User: The target is a C1q domain-containing protein from Daphnia pulex: MDLRTGKFTAPRKGVYFFSFTGLLEFPSSSSFVYLGVLLYLNGERIGRGLVDAVNTVAGQNGPLTLQSTLNLKSGDEVWVEIDAISSRVELFDDDYHYTHFTGFLLEEEIVASL

The starting nanobody, with both chains numbered sequentially: QVQLVESGGGSVQPGGSLRLSCVVSGYTSNINGIGWFRQVPGKGLEWVSGIIWIFGRTYYADSVKGRFTISQDNAKNTVYLQMNSLKPEDTAMYYCAAAEFLSIIADEYDYWGKGTQVTVSS

Co-folded model of the target and the binder:
């Protein structure tokens, strides 16, 4: 059930940018369907991304994105987990590389105030 | 075991308001959906509203949109249903229910409260 990215460990203090992008496939449904992801910093939830739809047909797609800019200390850990998913919703994670988690340092912590 | 206890029901005149509470206790780490259902005697359960526990995303049946608001207070493990502009057709026993996944289908819910009665009449 849980799908978690690898942890990003900040090598030094600074302002970092994170982006999670994925493509969802929805089943046929006469109810609502959804997939939600949580952004974690050191085990605490700090951000949420959710895509939902209603009355879907099989094979219907939706993009999921979650971005955050974080002021981190050396050793801080950041990751994304899938934490709410309705039955038969799938996140594409195959040879087409639709799902990515990217993080990088924007600048060292001289002016960060987030 | 997950347990659900509803409260806040009562009698009110048309146009009035009530707030239902659903206190959720026990081990809840696998619960992602909390829903409200209602039942008029002699009829089946009707889905009213639901919330995705962690994410706070809310859904409403067309018959209650704009009048009812579902919310949560995670510090108190409580889900609320604020019912405004109540109509006689809202008269029913109201149940909260919990499931791994939120749904409009009652059979997909594993845990149910005992219900609280709401009566709307002149």
């Amino acid at each position: 059930m849980d799908l978690r990215t690898g942890k990003f460990t900040a090598p030094r203090k600074g302002v970092y940018f994170f982006s999670f992008t994925g493509l969802l496939e929805f089943p046929s449904s006469s109810s609502f369907v959804y997939l939600g992801v949580l952004l974690y910093l050191n085990g605490e939830r700090i951000g949420r991304g959710l895509v939902d739809a209603v009355n879907t047909v099989a094979g219907q797609n939706g993009p999921l994105t979650l971005q955050s800019t974080l002021n981190l200390k050396s050793g801080d850990e950041v990751w994304v987990e899938i934490d709410a998913i309705s039955s038969r919703v799938e996140l594409f994670d195959d040879d087409y590389h639709y799902t990515h988690f990217t993080g990088f340092l924007l600048e060292e912590e001289i002016v960060a105030s987030l | 075991q997950v347990q659900l206890v509803e409260s806040g029901g009562g009698s009110v005149q048309p146009g009035g308001s009530l707030r239902l509470s659903c206190v959720v206790s026990g081990y809840t780490s696998n619960i992602n959906g909390i829903g409200w259902f209602r039942q008029v005697p002699g009829k089946g359960l009707e889905w009213v509203s639901g919330i995705i526990w962690i994410f706070g995303r809310t859904y409403y049946a067309d018959s209650v949109k704009g009048r009812f608001t579902i919310s949560q207070d995670n510090a108190k493990n409580t889900v609320y249903l604020q019912m405004n502009s109540l109509k006689p057709e809202d008269t029913a026993m109201y149940y909260c229910a919990a499931a791994e996944f939120l749904s409009i289908i009652a059979d997909e819910y594993d845990y149910w409260g005992k219900g609280t009665q709401v009566t709307v009449s002149s």

Model: Every structure and outcome here is a computed prediction, with no lab measurement behind it.

User: In the first trial, is the binder predicted to bind better with F55Y/L102Y?

Model: No, worse. The binder's Phe55, in CDR2, originally rests on target strand residues including Gly36, Arg48, Leu50 and Asp83. Its Leu102, in CDR3, touches the target's Phe32 and Tyr34. The variant has no reliable pose, so neither tyrosine can be singled out.

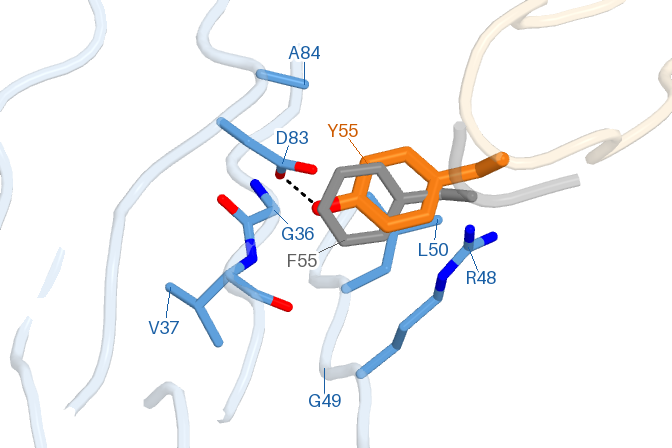
F55Y near the target's Gly36, Leu50 and Asp83, with the old side chain gray, the new one orange and target residues blue. These views use one predicted model apiece and draw its polar contacts as dashes; the discussion ignores those that don't recur across predictions.

User: True or false: with F55L/L102N, predicted binding falls below the running best.

Model: True, far below, and its placement is uncertain. Losing a broad ring and making a greasy contact polar could both weaken packing.

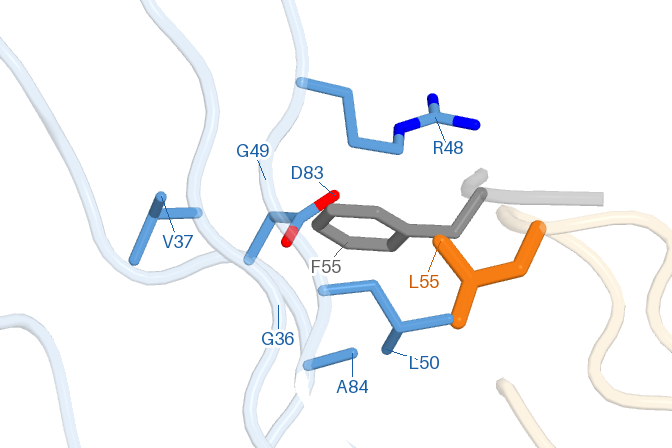
F55L beside the target's Gly36, Val37 and Leu50.

User: Rate F55Y/Y59V: helps, hurts, or neutral?

Model: It hurts predicted binding. The binder's Tyr59, in CDR2, lies against the target's Phe32 and hydrogen-bonds to its Asp52. Valine cannot make that bond, a plausible cost, though no dependable pose shows it.

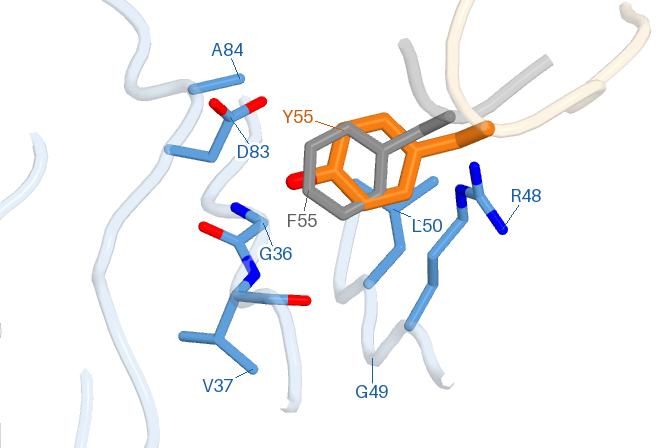
F55Y with the target's Arg48, Leu50 and Asp83.

User: Is the I52S/E100Y variant expected to bind less well than the running best?

Model: Yes, far less well, with no clear pose. The binder's Ile52 sits against the target's Tyr34 and Leu50, while its Glu100 has no lasting contact. Small, polar serine may leave that hydrophobic patch uncovered.

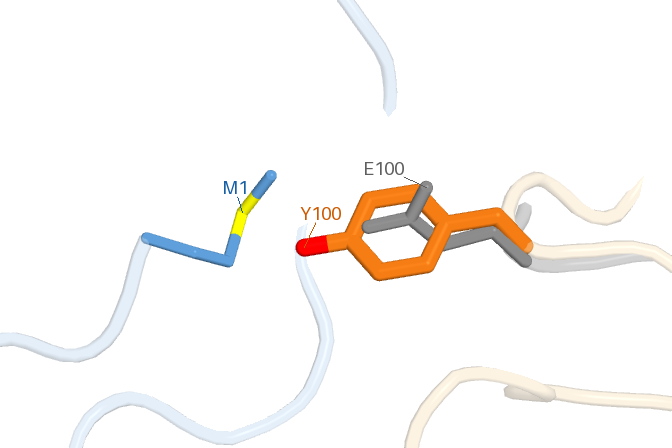
E100Y, overlaid on the earlier pose, near the target's Met1.

User: Does R57F/L102Y/I104W improve predicted binding?

Model: No, it is worse. Phenylalanine cannot keep the salt bridge from the binder's Arg57 to the target's Asp52. The other swaps enlarge side chains touching the target's Phe32, but without a trustworthy pose, crowding is only a guess.

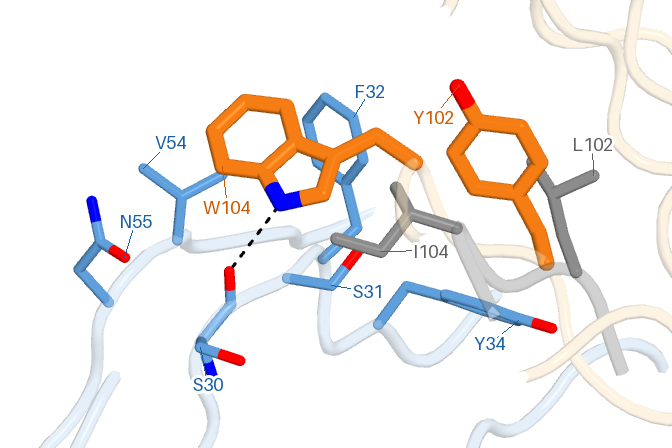
I104W/L102Y near the target's Phe32 and Tyr34.

User: True or false: N32L/I52D/F55W is predicted to trail the running best.

Model: True, it does, and its position is unresolved. The binder's Asn32, in CDR1, only grazes the target's Asp83. Aspartate puts a charge where isoleucine met the target's Tyr34 and Leu50, which may be costly, as may tryptophan's bulk.

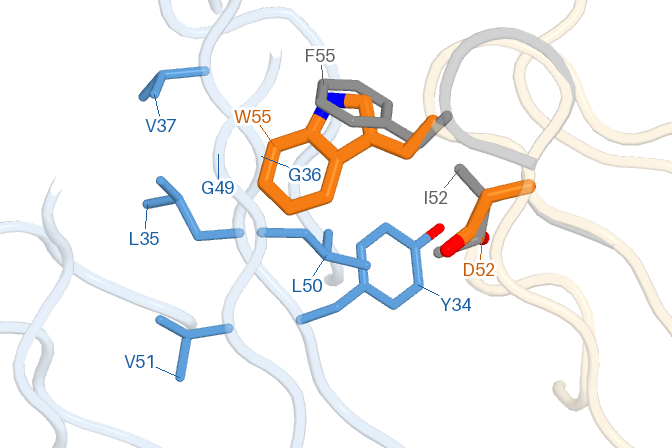
F55W/I52D, overlaid on the earlier pose, by the target's Tyr34, Gly36 and Leu50.

User: How does F55S/Y59T/F101N rate?

Model: It hurts in the prediction, leaving no convincing pose. Three aromatic residues become small and polar, including the binder's Phe101, which lay against the target's Ile85 and Ser86. The combined loss of surface is a likely cause.

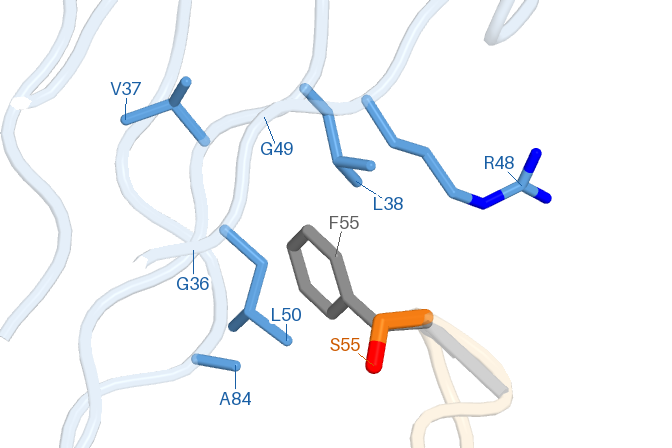
F55S, overlaid on the earlier pose, near the target's Gly36, Leu38 and Leu50.

User: Is F55V/Y59H/E100W modelled as weaker than the running best?

Model: Yes, weaker, with uncertain placement. Valine covers less of the target's strands than phenylalanine, and histidine may not reach the target's Asp52. Whether tryptophan contributes is unknown.

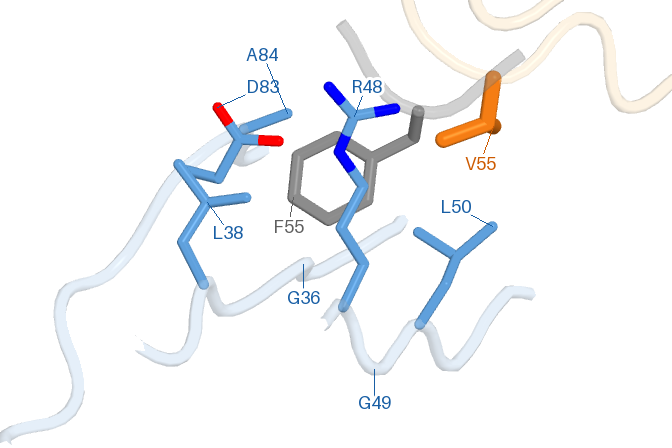
F55V beside the target's Gly36, Arg48 and Leu50.

User: Should F55N/Y59F bind better?

Model: No, it is predicted to be worse, with no settled pose. Binder position 59 keeps a ring but loses the hydroxyl that bonded to the target's Asp52, while position 55 loses its ring. Either could matter.

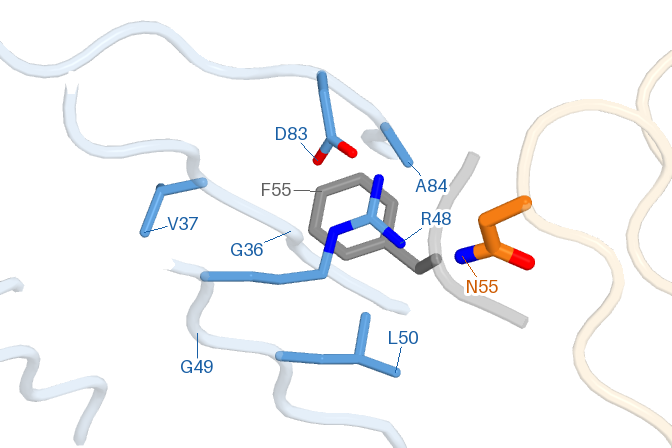
F55N near the target's Gly36, Val37 and Leu50.

User: True or false: F101K/I105D lowers predicted binding.

Model: False, it improves, and this becomes the running best. The binder's Lys101 lies along the target's Ile85 and Ser86 as phenylalanine did, and position 105 still has no stable contact. Elsewhere, the binder's Asn32 gains a hydrogen bond to the backbone of the target's Asp83, and its Arg57 now also packs against the target's Asp52. The contacts don't reveal which swap is responsible.

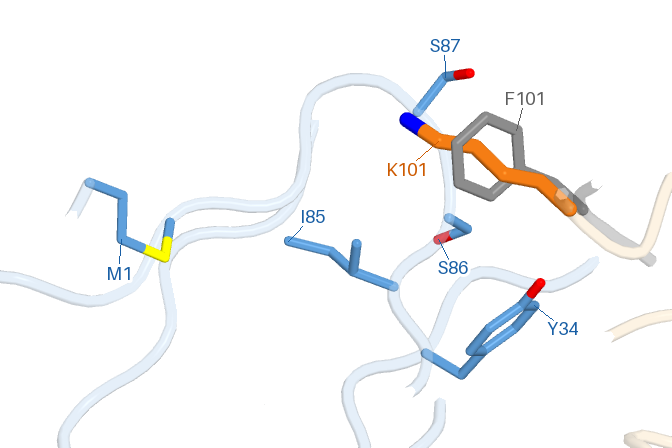
F101K beside the target's Ile85, Ser86 and Ser87.

User: Rate F55N/Y59Q/S103P against that running best.

Model: It hurts predicted binding badly, and no reliable pose emerges. Both CDR2 rings give way to amides, probably sacrificing packing. Proline may also constrain CDR3 where the binder's Ser103 brushed the target's Phe32.

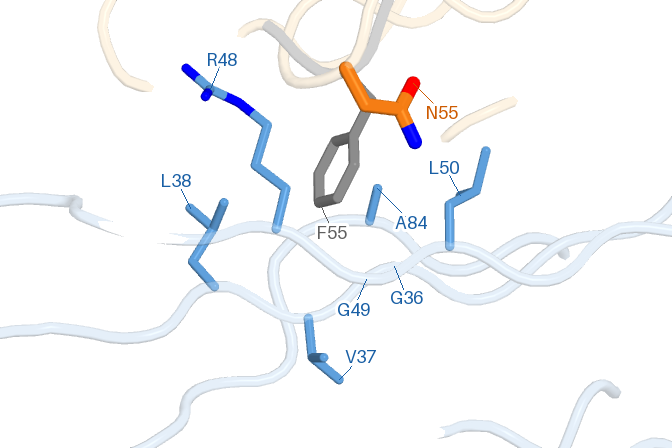
F55N, overlaid on the earlier pose, by the target's Gly36, Arg48 and Leu50.

User: Is F55Y/Y59L predicted to bind less well?

Model: Yes, far less well. The binder's Tyr55 keeps much of the old packing and adds a hydrogen bond to the target's Asp83. Its Leu59 still touches the target's Phe32 but loses both bond and packing with the target's Asp52. The binder's Trp47 also leaves the target's Phe32. I infer that position 59 is the likelier problem.

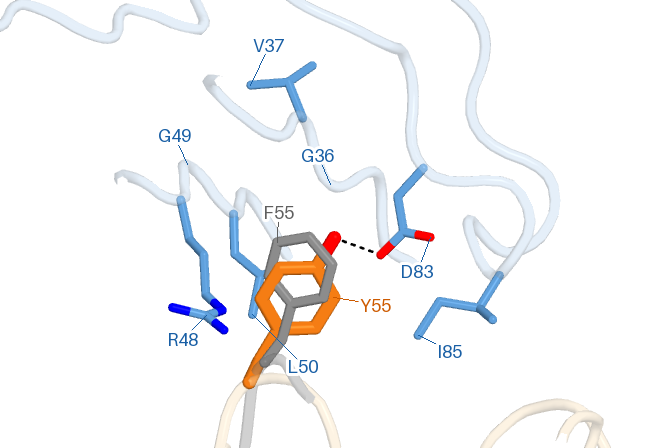
F55Y with the target's Leu50, Asp83 and Ile85.

User: Does the binder do better in the prediction with I52L/I54S/Y109F?

Model: Yes, better, making it the running best. The binder's Leu52 keeps the contacts with the target's Tyr34 and Leu50. Its Ser54 retains a backbone hydrogen bond to the target's Arg48 and adds a bond to Asp83, which isoleucine's side chain could not make. Its Phe109 reaches the target's Phe32, where tyrosine had no persistent contact.

The pose shifts too: the binder's framework Trp47 gains the target's Ser30, Ser31 and Val54, while its Asn32 loses the bond to Asp83. The credit belongs to the combination.

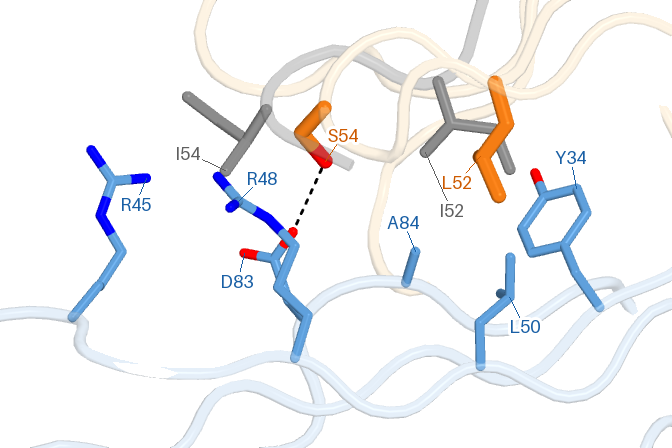
I52L/I54S among the target's Tyr34, Arg48, Leu50 and Asp83.

User: True or false: N32V/Y59L is expected to fall short of the running best.

Model: True, by a wide margin. The binder's Val32 touches the target's Ala84 just as asparagine did. Its Leu59 still meets the target's Phe32 and Asp52, but loses the hydrogen bond to Asp52 and the contact with Val54. That again suggests the tyrosine matters.

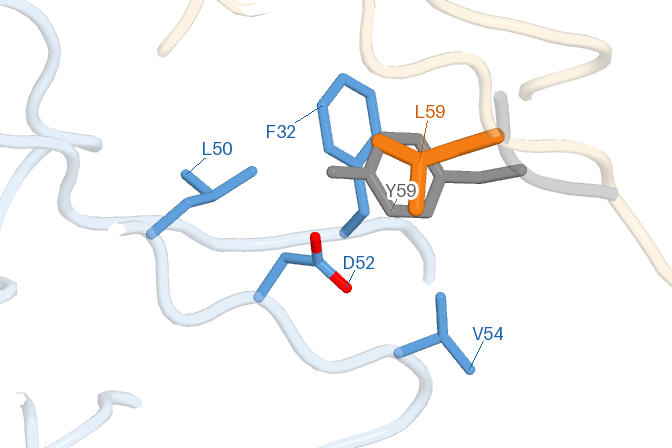
Y59L beside the target's Phe32, Asp52 and Val54.

User: Does G50T/F55L help, hurt, or make no difference?

Model: It hurts predicted binding greatly, and the pose is unclear. Threonine adds bulk where the binder's Gly50 skims the target's Phe32, and leucine removes the flat ring over the target's Gly36. Either might disturb the fit.

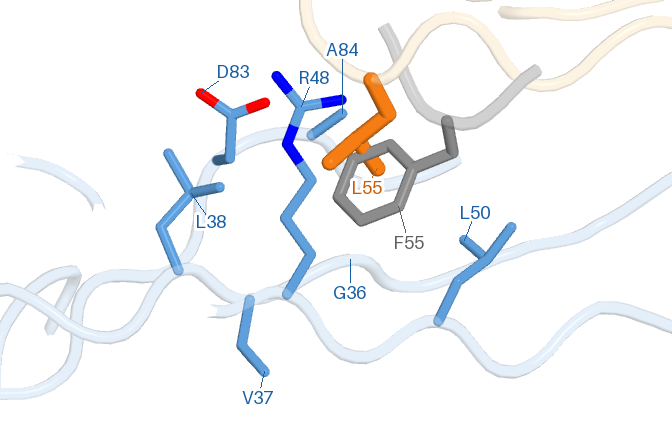
F55L near the target's Gly36, Arg48 and Leu50.

User: Is N32Y/F55M/L102A computed to bind less well?

Model: Yes, less well. The binder's Tyr32 keeps the target's Ala84 and adds Tyr34, but its Met55 holds only Leu50, losing Gly36, Arg48 and Asp83. The binder's Leu102 had come to lie against the target's Leu3 and Ile82, whereas alanine merely grazes Ile85. The losses appear to outweigh the gains.

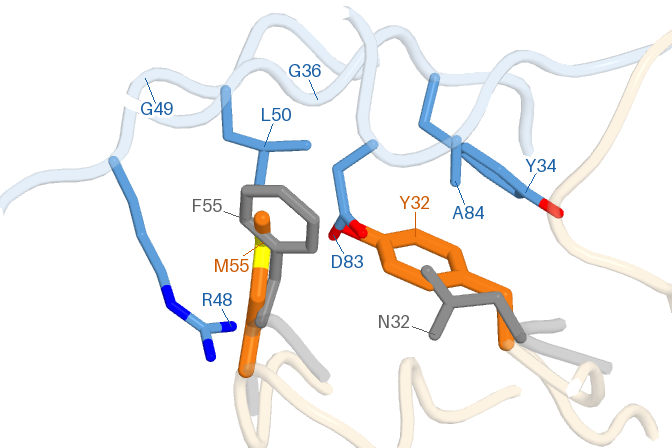
F55M/N32Y by the target's Tyr34, Leu50 and Ala84.

User: Is predicted binding better with N32A/F55Y?

Model: Yes, better, and both swaps are kept. The binder's Ala32 touches the target's Tyr34 instead of Ala84. Its Tyr55 keeps a ring against the target's Gly36, Arg48 and Leu50 and hydrogen-bonds to Asp83. Earlier F55Y variants fared worse, but each also replaced the binder's Tyr59 or Leu102. Those partner swaps or the shifted pose may explain the difference, and alanine's share isn't isolated.

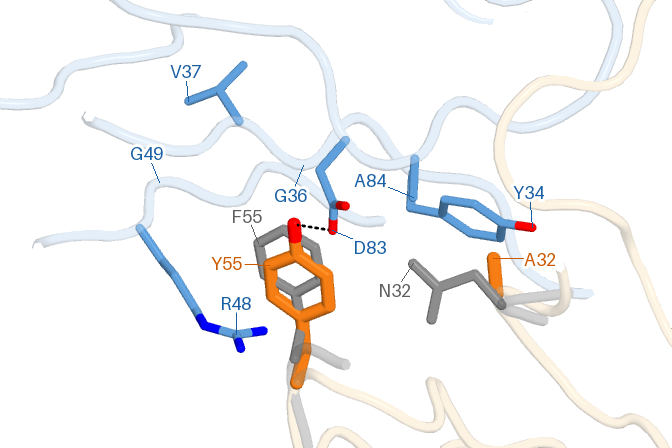
F55Y/N32A with the target's Tyr34, Gly36, Arg48 and Asp83.

User: Which design is best overall?

Model: That last one, carrying N32A/I52L/I54S/F55Y/F101K/I105D/Y109F. It is predicted to bind far better than the start, though its modelled interface is only moderately certain.

Its sequence: QVQLVESGGGSVQPGGSLRLSCVVSGYTSNIAGIGWFRQVPGKGLEWVSGILWSYGRTYYADSVKGRFTISQDNAKNTVYLQMNSLKPEDTAMYYCAAAEKLSIDADEFDYWGKGTQVTVSS

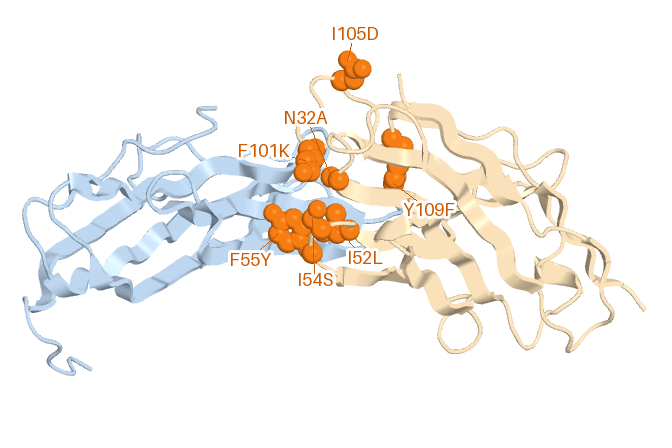
The final complex, with the target pale blue, the binder pale orange and changed side chains as orange spheres.

User: What does this target want from a binder?

Model: The predictions favor a CDR2 that covers the target's strands and bonds to its aspartates. That means a ring at binder position 55, with tyrosine reaching the target's Asp83, and an aliphatic residue at 52 against the target's Tyr34 and Leu50. The binder's Arg57 and Tyr59 both hold the target's Asp52, while its Trp47, Tyr59 and Phe109 surround the target's Phe32.

CDR3 adds polar contacts in the final model. Its Lys101 forms a salt bridge with the target's Asp83, its backbone at 105 to 107 bonds to the target's Ser87, and its Glu108 bonds to the target's Ser29 and Ser31.

The predictions argue against replacing the binder's Tyr59 or Leu102, removing the ring at 55, or making 52 polar. Every trial combined swaps, so these preferences remain inferences.